Shaping an antibody against the Cyn operon transcriptional activator

The target is the Cyn operon transcriptional activator from Pseudomonadota, or possibly one domain of it: MERLKRMSVFAKVVELGSFTAAARQLQMSVSSISQTVAKLEDDLQVKLLNRSTRSLGLTEAGKIYYQGCRRMLYEAPGGA

The starting binder is an antibody Fv, a pair of heavy-chain and light-chain variable domains: VH: QVQLVQSGAELKKPGASVKLSCKASGYTFTRYEISWVKQATGQGLEWIGEIDPYNDNTYYNEKFKGRATLTADKSTSTAYMELRSLRSEDSAVYFCARRFVNTPFDIWGTGTTVTVSS VL: DIQMTQSPSSLSASVGDRVTITCKASDHIDGDLAWYQQKPGQAPRLLISGASDLETGVPSRFSGSGTGKDYTLTISSLQPEDFATYYCQQYRELPLTFGGGTKVEIK

Predicted starting complex, target first:
Amino acid sequence: MERLKRMSVFAKVVELGSFTAAARQLQMSVSSISQTVAKLEDDLQVKLLNRSTRSLGLTEAGKIYYQGCRRMLYEAPGGA
Amino acid sequence: QVQLVQSGAELKKPGASVKLSCKASGYTFTRYEISWVKQATGQGLEWIGEIDPYNDNTYYNEKFKGRATLTADKSTSTAYMELRSLRSEDSAVYFCARRFVNTPFDIWGTGTTVTVSS
Amino acid sequence: DIQMTQSPSSLSASVGDRVTITCKASDHIDGDLAWYQQKPGQAPRLLISGASDLETGVPSRFSGSGTGKDYTLTISSLQPEDFATYYCQQYRELPLTFGGGTKVEIK
């Protein structure tokens, strides 16, 4: 469940392209969003997000992981 | 406790170089980016650039590109900024500060005063 | 580059006053706006991220609001420790840019 929460948060950030927008929709603080994504990257030992100059972007690992998150979330029991 | 401790004050002549240090403790150094910010006496804040210690990627404010060099040493959890060809306008307090992607600076260093005088 | 225009540059106020500081971005930053407090001889301190999210340990008398390009920091009842300089900063894109600052002084 903790991993599914982190995956959900990451997926929402990617969908909305913003930590601030994800924070508003998930009713979390920006700090909580950043800590969640940082913990996910730490556990995976990769970077998922680029430090983009214009918008939040995915690394190659991030693209692959995001697609996995979408499959898990659409088929996960919590999808009800 | 998370902190960034910076090196001591520097007195330099025009044309010299200075290399400032910023030692991180209390967190995983490679998880956050380190930026450097200039504040001249009685002036506002100006972003110089940042380094991602995970992969050593750097990003520079165009105003400082070619004169500033950012590096990081993972083994000592220390970020460095070298500023070359110093001018009197470079006299300022220089801060390091950390951030995660798409977030602001939550921890700032103690600041290092650089004085460039002829 | 996104320019941040902060106003006023200074203001005088008394303890207990309501203080409002504004910050305008030259392009949409979609709430990626922070507020910092800086006292003389100290590093800046993060007060607010995401335009309105108070950082841990920041008193509730501080609040932030705004959308698009226009943002506001409000101190609902000024306290003696709030006399400082305040900066806004966008973190939507590089280069990161700050407002010019607002010095809040004792009236």

The site on the target has a helical part, including Phe19, Thr20 and residues from Val30 to Asp42, and a stretch of strand and loop from Gln45 to Leu56. The heavy-chain CDR-H3 loop meets its hydrophobic side chains, while charged antibody residues pair with the target's Asp42, Lys47 and Arg54. Numbering runs sequentially along each chain, without a standard antibody scheme.

All structures and binding changes here come from computation, not experiment. Each mutant is built on and compared with the incumbent, the best design so far.

What does heavy-chain F100I do? Phe100, in CDR-H3, rests against the target's Phe19, Ser34, Val37 and Ala38. Predicted affinity decreases sharply, and the mutant has no reliable bound pose. Isoleucine is also hydrophobic, but probably cannot cover this patch as a broad, flat ring does.

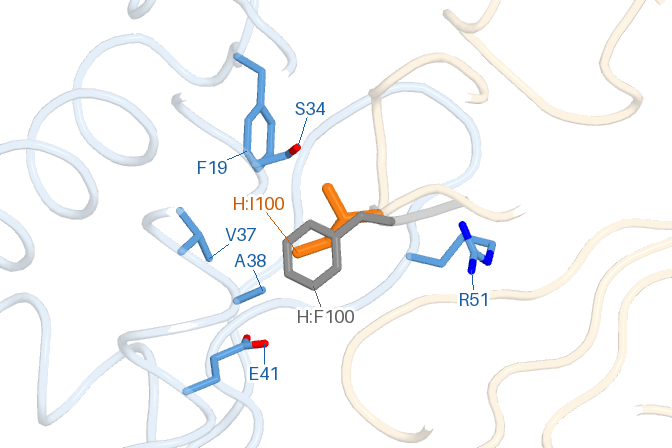
Heavy-chain F100I near the target's Phe19, Ser34, Val37 and Ala38, with the old side chain gray, the new one orange and target residues blue. Only one of the repeated predictions is pictured each time, with dashes for its possible hydrogen bonds; a bond that most other predictions lack is treated as absent in the text.

How does light-chain D27F fare? Asp27, in CDR-L1, has no consistent contact with the target. Predicted affinity is essentially unchanged, so the incumbent stays. The new ring only grazes the target's Arg54, probably burying too little surface to matter.

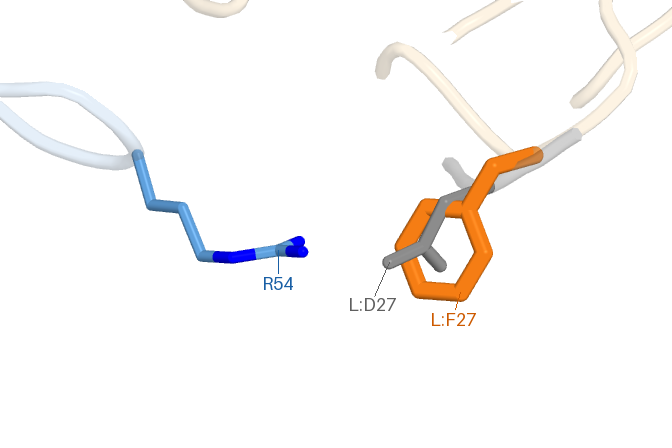
Light-chain D27F beside the target's Arg54.

What happens with light-chain E93W? Glu93, in CDR-L3, lies against the target's Arg54 and forms a salt bridge with it. The mutant is expected to bind about as well as the incumbent and is not kept. Tryptophan contacts the target's Thr53 and Arg54, and heavy-chain Glu50 gains a salt bridge to Arg51. These gains may offset the lost charge pair.

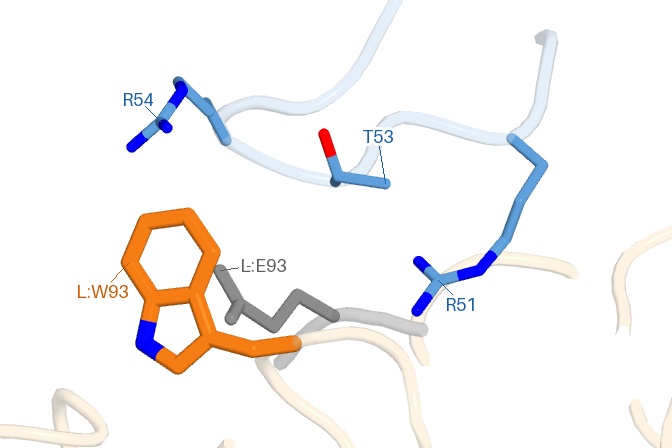
Light-chain E93W with the target's Arg51, Thr53 and Arg54.

What about heavy-chain T30I? Thr30 sits in CDR-H1 without any lasting hold on the target. The substitution is predicted to improve binding, and this mutant becomes the incumbent. Isoleucine makes no steady contact either, so its contacts do not explain the gain. An effect on the loop's shape is one possibility.

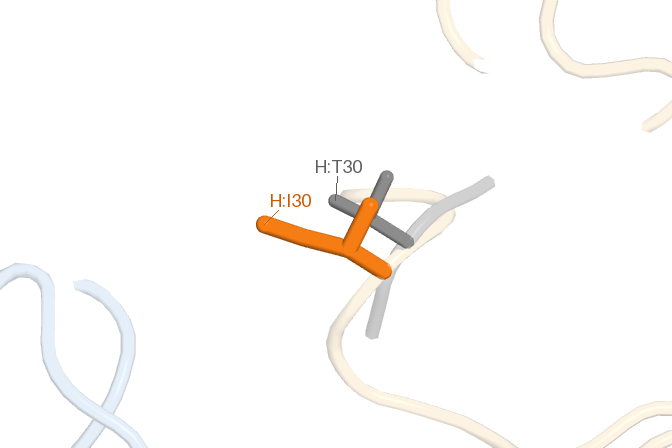
Heavy-chain T30I, with no target residue close enough to draw.

What comes of light-chain D32E? Asp32, in CDR-L1, makes a hydrogen bond to the target's Thr20. Predicted affinity decreases, and aspartate stays. Glutamate finds no stable partner, and two other contacts disappear: heavy-chain Val101 with the target's Leu56, and light-chain Asp53 with its Ser29. The charge is the same, so the extra methylene probably puts the carboxylate out of position.

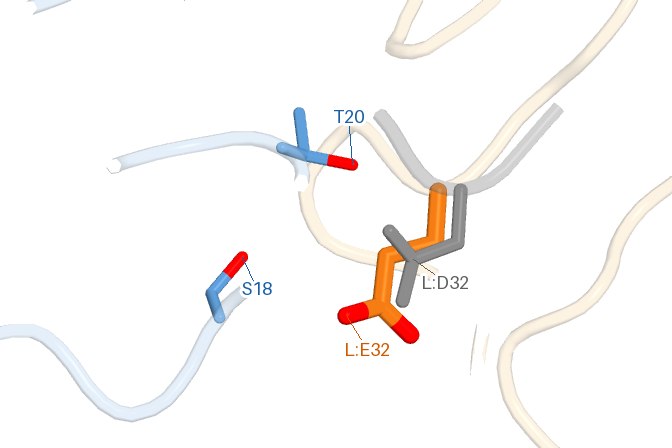
Light-chain D32E near the target's Ser18 and Thr20.

What is the effect of light-chain L54P? Leu54, in CDR-L2, just brushes the target's Ser29. Modelled binding hardly moves, and the incumbent stands. Proline loses that faint contact, which suggests it contributed little.

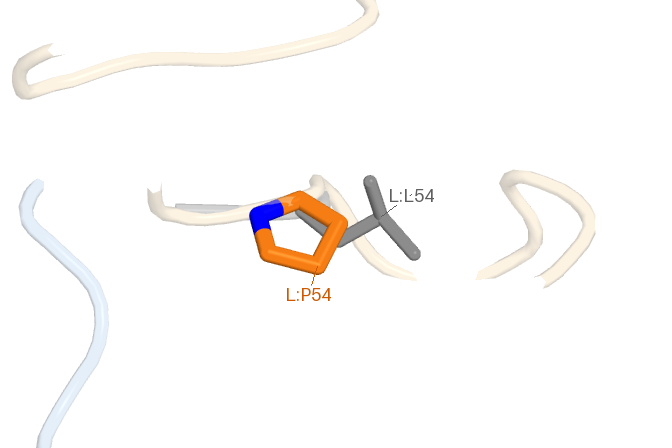
Light-chain L54P, with no target residue near enough to show.

Where does heavy-chain T103Q lead? Thr103, in CDR-H3, sits against the target's Phe19 and Val30. The mutant is expected to be a weaker binder and is dropped. Glutamine keeps Phe19 but trades Val30 for Ser34. A few contacts form elsewhere, while heavy-chain Thr28, Arg31 and Tyr32 lose packing against the target's Asp42 or Ala38. The longer side chain may nudge the antibody out of register along the helix.

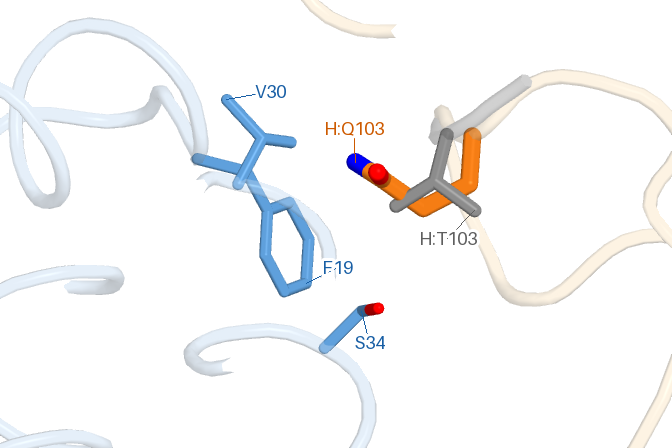
Heavy-chain T103Q among the target's Phe19, Val30 and Ser34.

How does heavy-chain F100L compare? In the incumbent, Phe100 touches the target's Phe19, Ser34, Val37, Ala38 and Glu41. The substitution is predicted to impair binding severely, leaving no trustworthy pose, so phenylalanine remains. Leucine branches differently from isoleucine yet fares similarly, suggesting that the patch needs the ring's size and shape as well as its hydrophobicity.

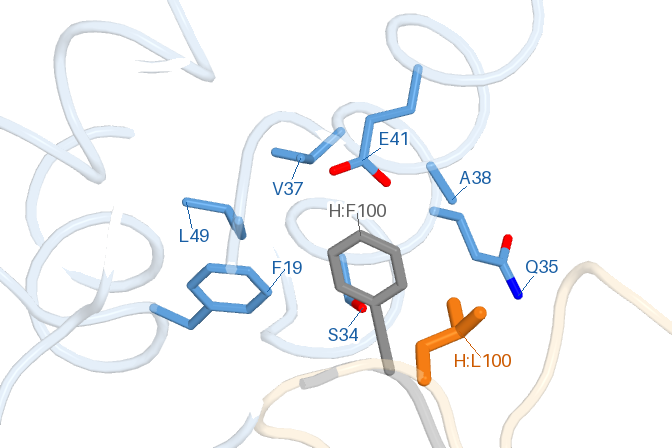
Heavy-chain F100L near the target's Phe19, Ser34, Val37, Ala38 and Glu41.

What do heavy-chain D52H and light-chain L94F do together? Asp52, in CDR-H2, forms a salt bridge with the target's Lys47, and Leu94, in CDR-L3, leans on its Arg51. Predicted affinity decreases, and neither is kept. Both new rings contact Arg51. Heavy-chain Glu33 takes over the bridge to Lys47, while heavy-chain Val101 loses the target's Leu56. Removing an acid near two basic residues could be costly, as could crowding Arg51, but the two effects cannot be separated.

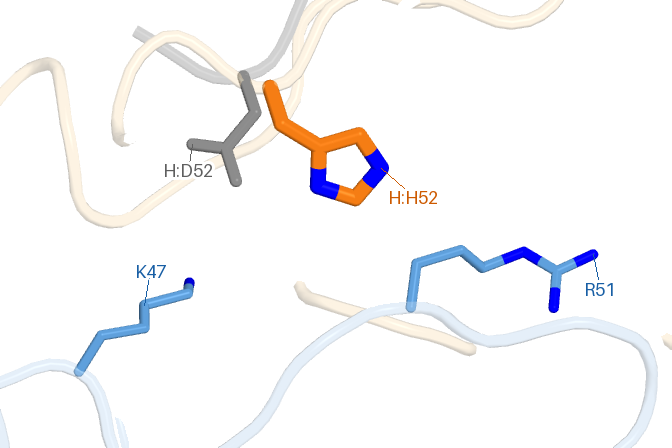
Heavy-chain D52H with the target's Lys47 and Arg51.

What follows from pairing heavy-chain R99K and N102T? Both are in CDR-H3, where Arg99 holds a positive charge near the target's Arg51 and Asn102 touches its Leu56. The mutant is expected to be a stronger binder and takes over as incumbent. Lys99 still brings a like charge near Arg51, while Thr102 contacts both Arg51 and Leu56. Heavy-chain Glu33 gains a salt bridge to the target's Lys47, and heavy-chain Tyr59 a hydrogen bond to the Arg51 backbone. A better fit around Arg51 is plausible, though neither substitution can be credited alone.

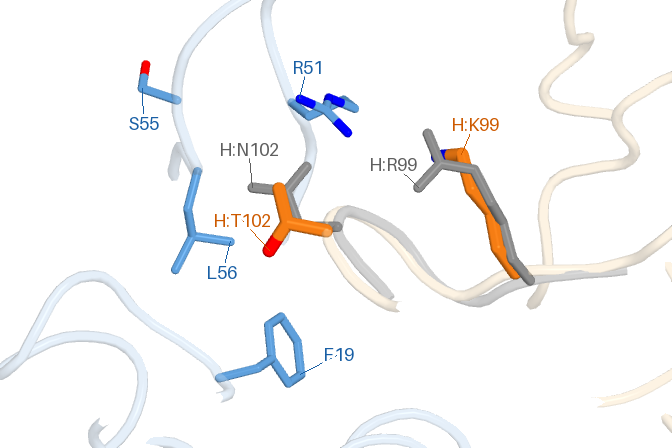
Heavy-chain R99K and N102T with the target's Phe19, Arg51, Ser55 and Leu56.

How does light-chain L96Q turn out? Leu96, in CDR-L3, makes only glancing contact with the target's Arg51. Predicted affinity holds about level, and leucine is retained. Glutamine is just as marginal, and two added heavy-chain contacts bring no clear benefit. The position seems too peripheral for this change in polarity to count.

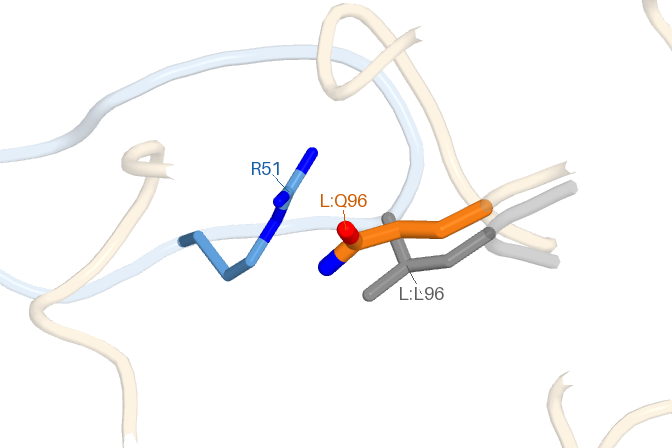
Light-chain L96Q near the target's Arg51.

What does heavy-chain R31L bring? Arg31, in CDR-H1, contacts the target's Glu41 and Asp42, with a salt bridge to Asp42 and a hydrogen bond to the Val46 backbone. Predicted affinity increases, making this the new incumbent. Leucine lies against Glu41, Asp42 and Lys47, and its backbone hydrogen-bonds to Lys47. Heavy-chain Tyr54 gains contact with Val46, although heavy-chain Asp52 loses its bridge to Lys47. Exposed salt bridges are often worth little in water, and snug packing may outweigh them here.

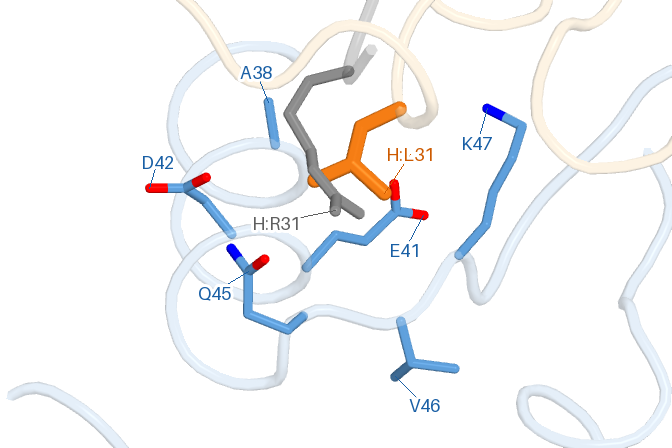
Heavy-chain R31L with the target's Glu41, Asp42, Val46 and Lys47.

What happens when heavy-chain T102W joins light-chain L94D? Thr102 touches the target's Arg51 and Leu56. Leu94 touches its Arg51 and Thr53, sharing a backbone hydrogen bond with the latter. The pair is predicted to improve binding, and both enter the incumbent. Trp102 spreads across Arg51 and Thr53 through Leu56, and hydrogen-bonds to the Ser55 backbone. Asp94 keeps the Thr53 bond and forms a salt bridge with Arg51, as heavy-chain Glu50 now does too. Wider packing and better charge matching probably help, but their shares are unknown.

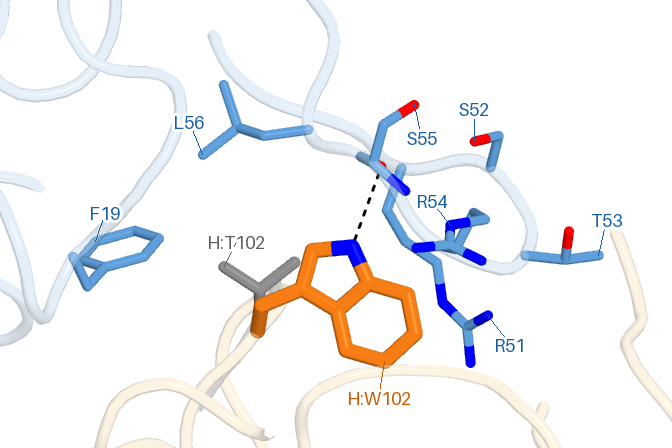
Heavy-chain T102W with the target's Arg51, Thr53, Arg54, Ser55 and Leu56.

How do heavy-chain F100E and light-chain Y91F fare together? Phe100 still covers the target's helical patch, while Tyr91, in CDR-L3, skims its Thr20 and Val30. The mutant is expected to be a far weaker binder and is set aside. Glu100 retains packing only with Phe19 and puts a negative charge near the target's Glu41, while Phe91 just reaches Thr20. The earlier results at position 100 make the lost ring the likelier cause, though this mutant does not isolate it.

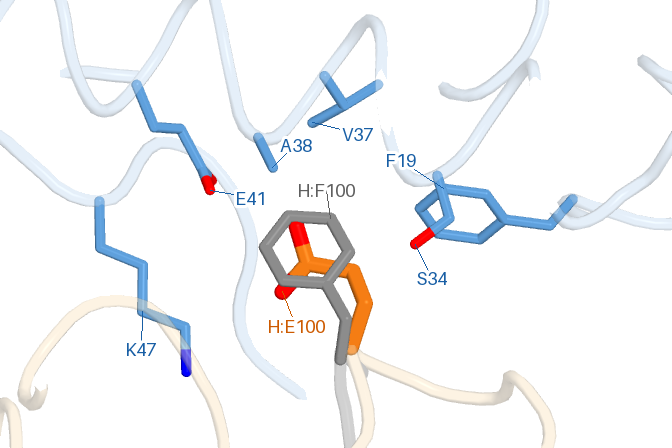
Heavy-chain F100E near the target's Phe19, Val37, Ala38 and Glu41.

What does heavy-chain E50Y change? Glu50, in CDR-H2, forms a salt bridge with the target's Arg51. Predicted affinity decreases steeply, so glutamate stays. Tyrosine rests against Arg51 but cannot balance its charge. Heavy-chain Glu33 switches from the target's Lys47 to Arg51, Asp52 pairs with Lys47 again, and the hydrogen bonds from heavy-chain Leu31 and Tyr59 are lost. The missing acid and added bulk probably unsettle the whole network.

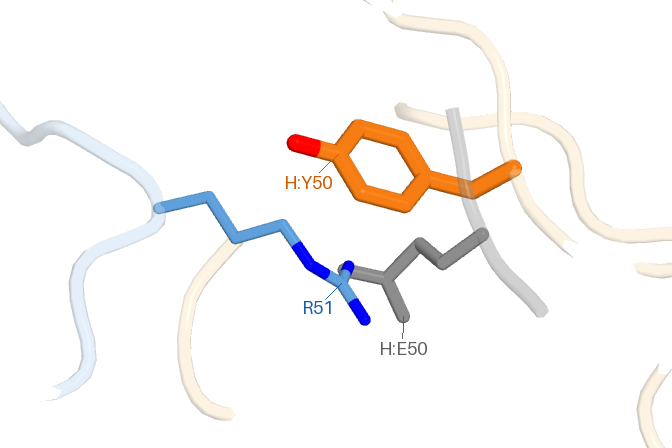
Heavy-chain E50Y beside the target's Arg51.

The best design overall carries heavy-chain T30I, R31L, R99K and N102W (by way of threonine), plus light-chain L94D. It is expected to bind far more strongly than the start, and its interface is modelled with confidence: VH: QVQLVQSGAELKKPGASVKLSCKASGYTFILYEISWVKQATGQGLEWIGEIDPYNDNTYYNEKFKGRATLTADKSTSTAYMELRSLRSEDSAVYFCARKFVWTPFDIWGTGTTVTVSS VL: DIQMTQSPSSLSASVGDRVTITCKASDHIDGDLAWYQQKPGQAPRLLISGASDLETGVPSRFSGSGTGKDYTLTISSLQPEDFATYYCQQYREDPLTFGGGTKVEIK

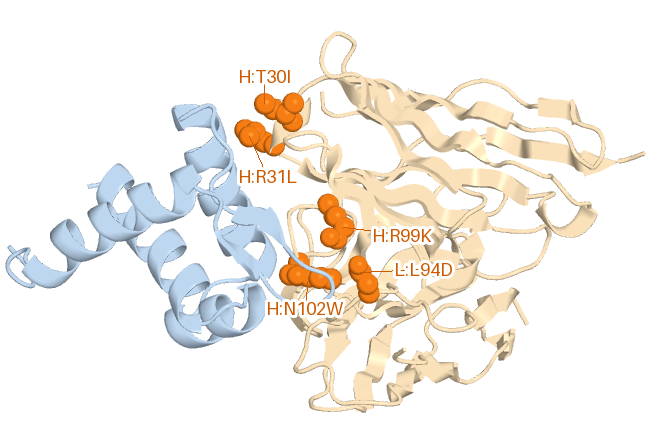
The final complex, with the target pale blue, the binder pale orange and side chains that differ from the start as orange spheres.

For this target, the predictions favor a hydrophobic CDR-H3 flanked by well-placed acids. Heavy-chain Phe100 covers the patch around the target's Phe19, Val37 and Ala38, Val101 meets its Leu49 and Leu56, and a compact Thr103 sits alongside. Around the target's Arg51, they favor heavy-chain Glu50 and the combination of heavy-chain Trp102 with light-chain Asp94. In CDR-H1, they prefer leucine at 31 against the target's Glu41, Asp42 and Lys47, and isoleucine at 30 for reasons that remain unclear. Light-chain position 32 suits a short aspartate facing the target's Thr20, whereas 93 accepts glutamate or tryptophan beside its Arg54.

The predictions argue against giving up the ring at heavy-chain 100, replacing heavy-chain Glu50 with a bulky neutral residue, lengthening heavy-chain 103 or light-chain 32, and adding rings at heavy-chain 52 and light-chain 94 together.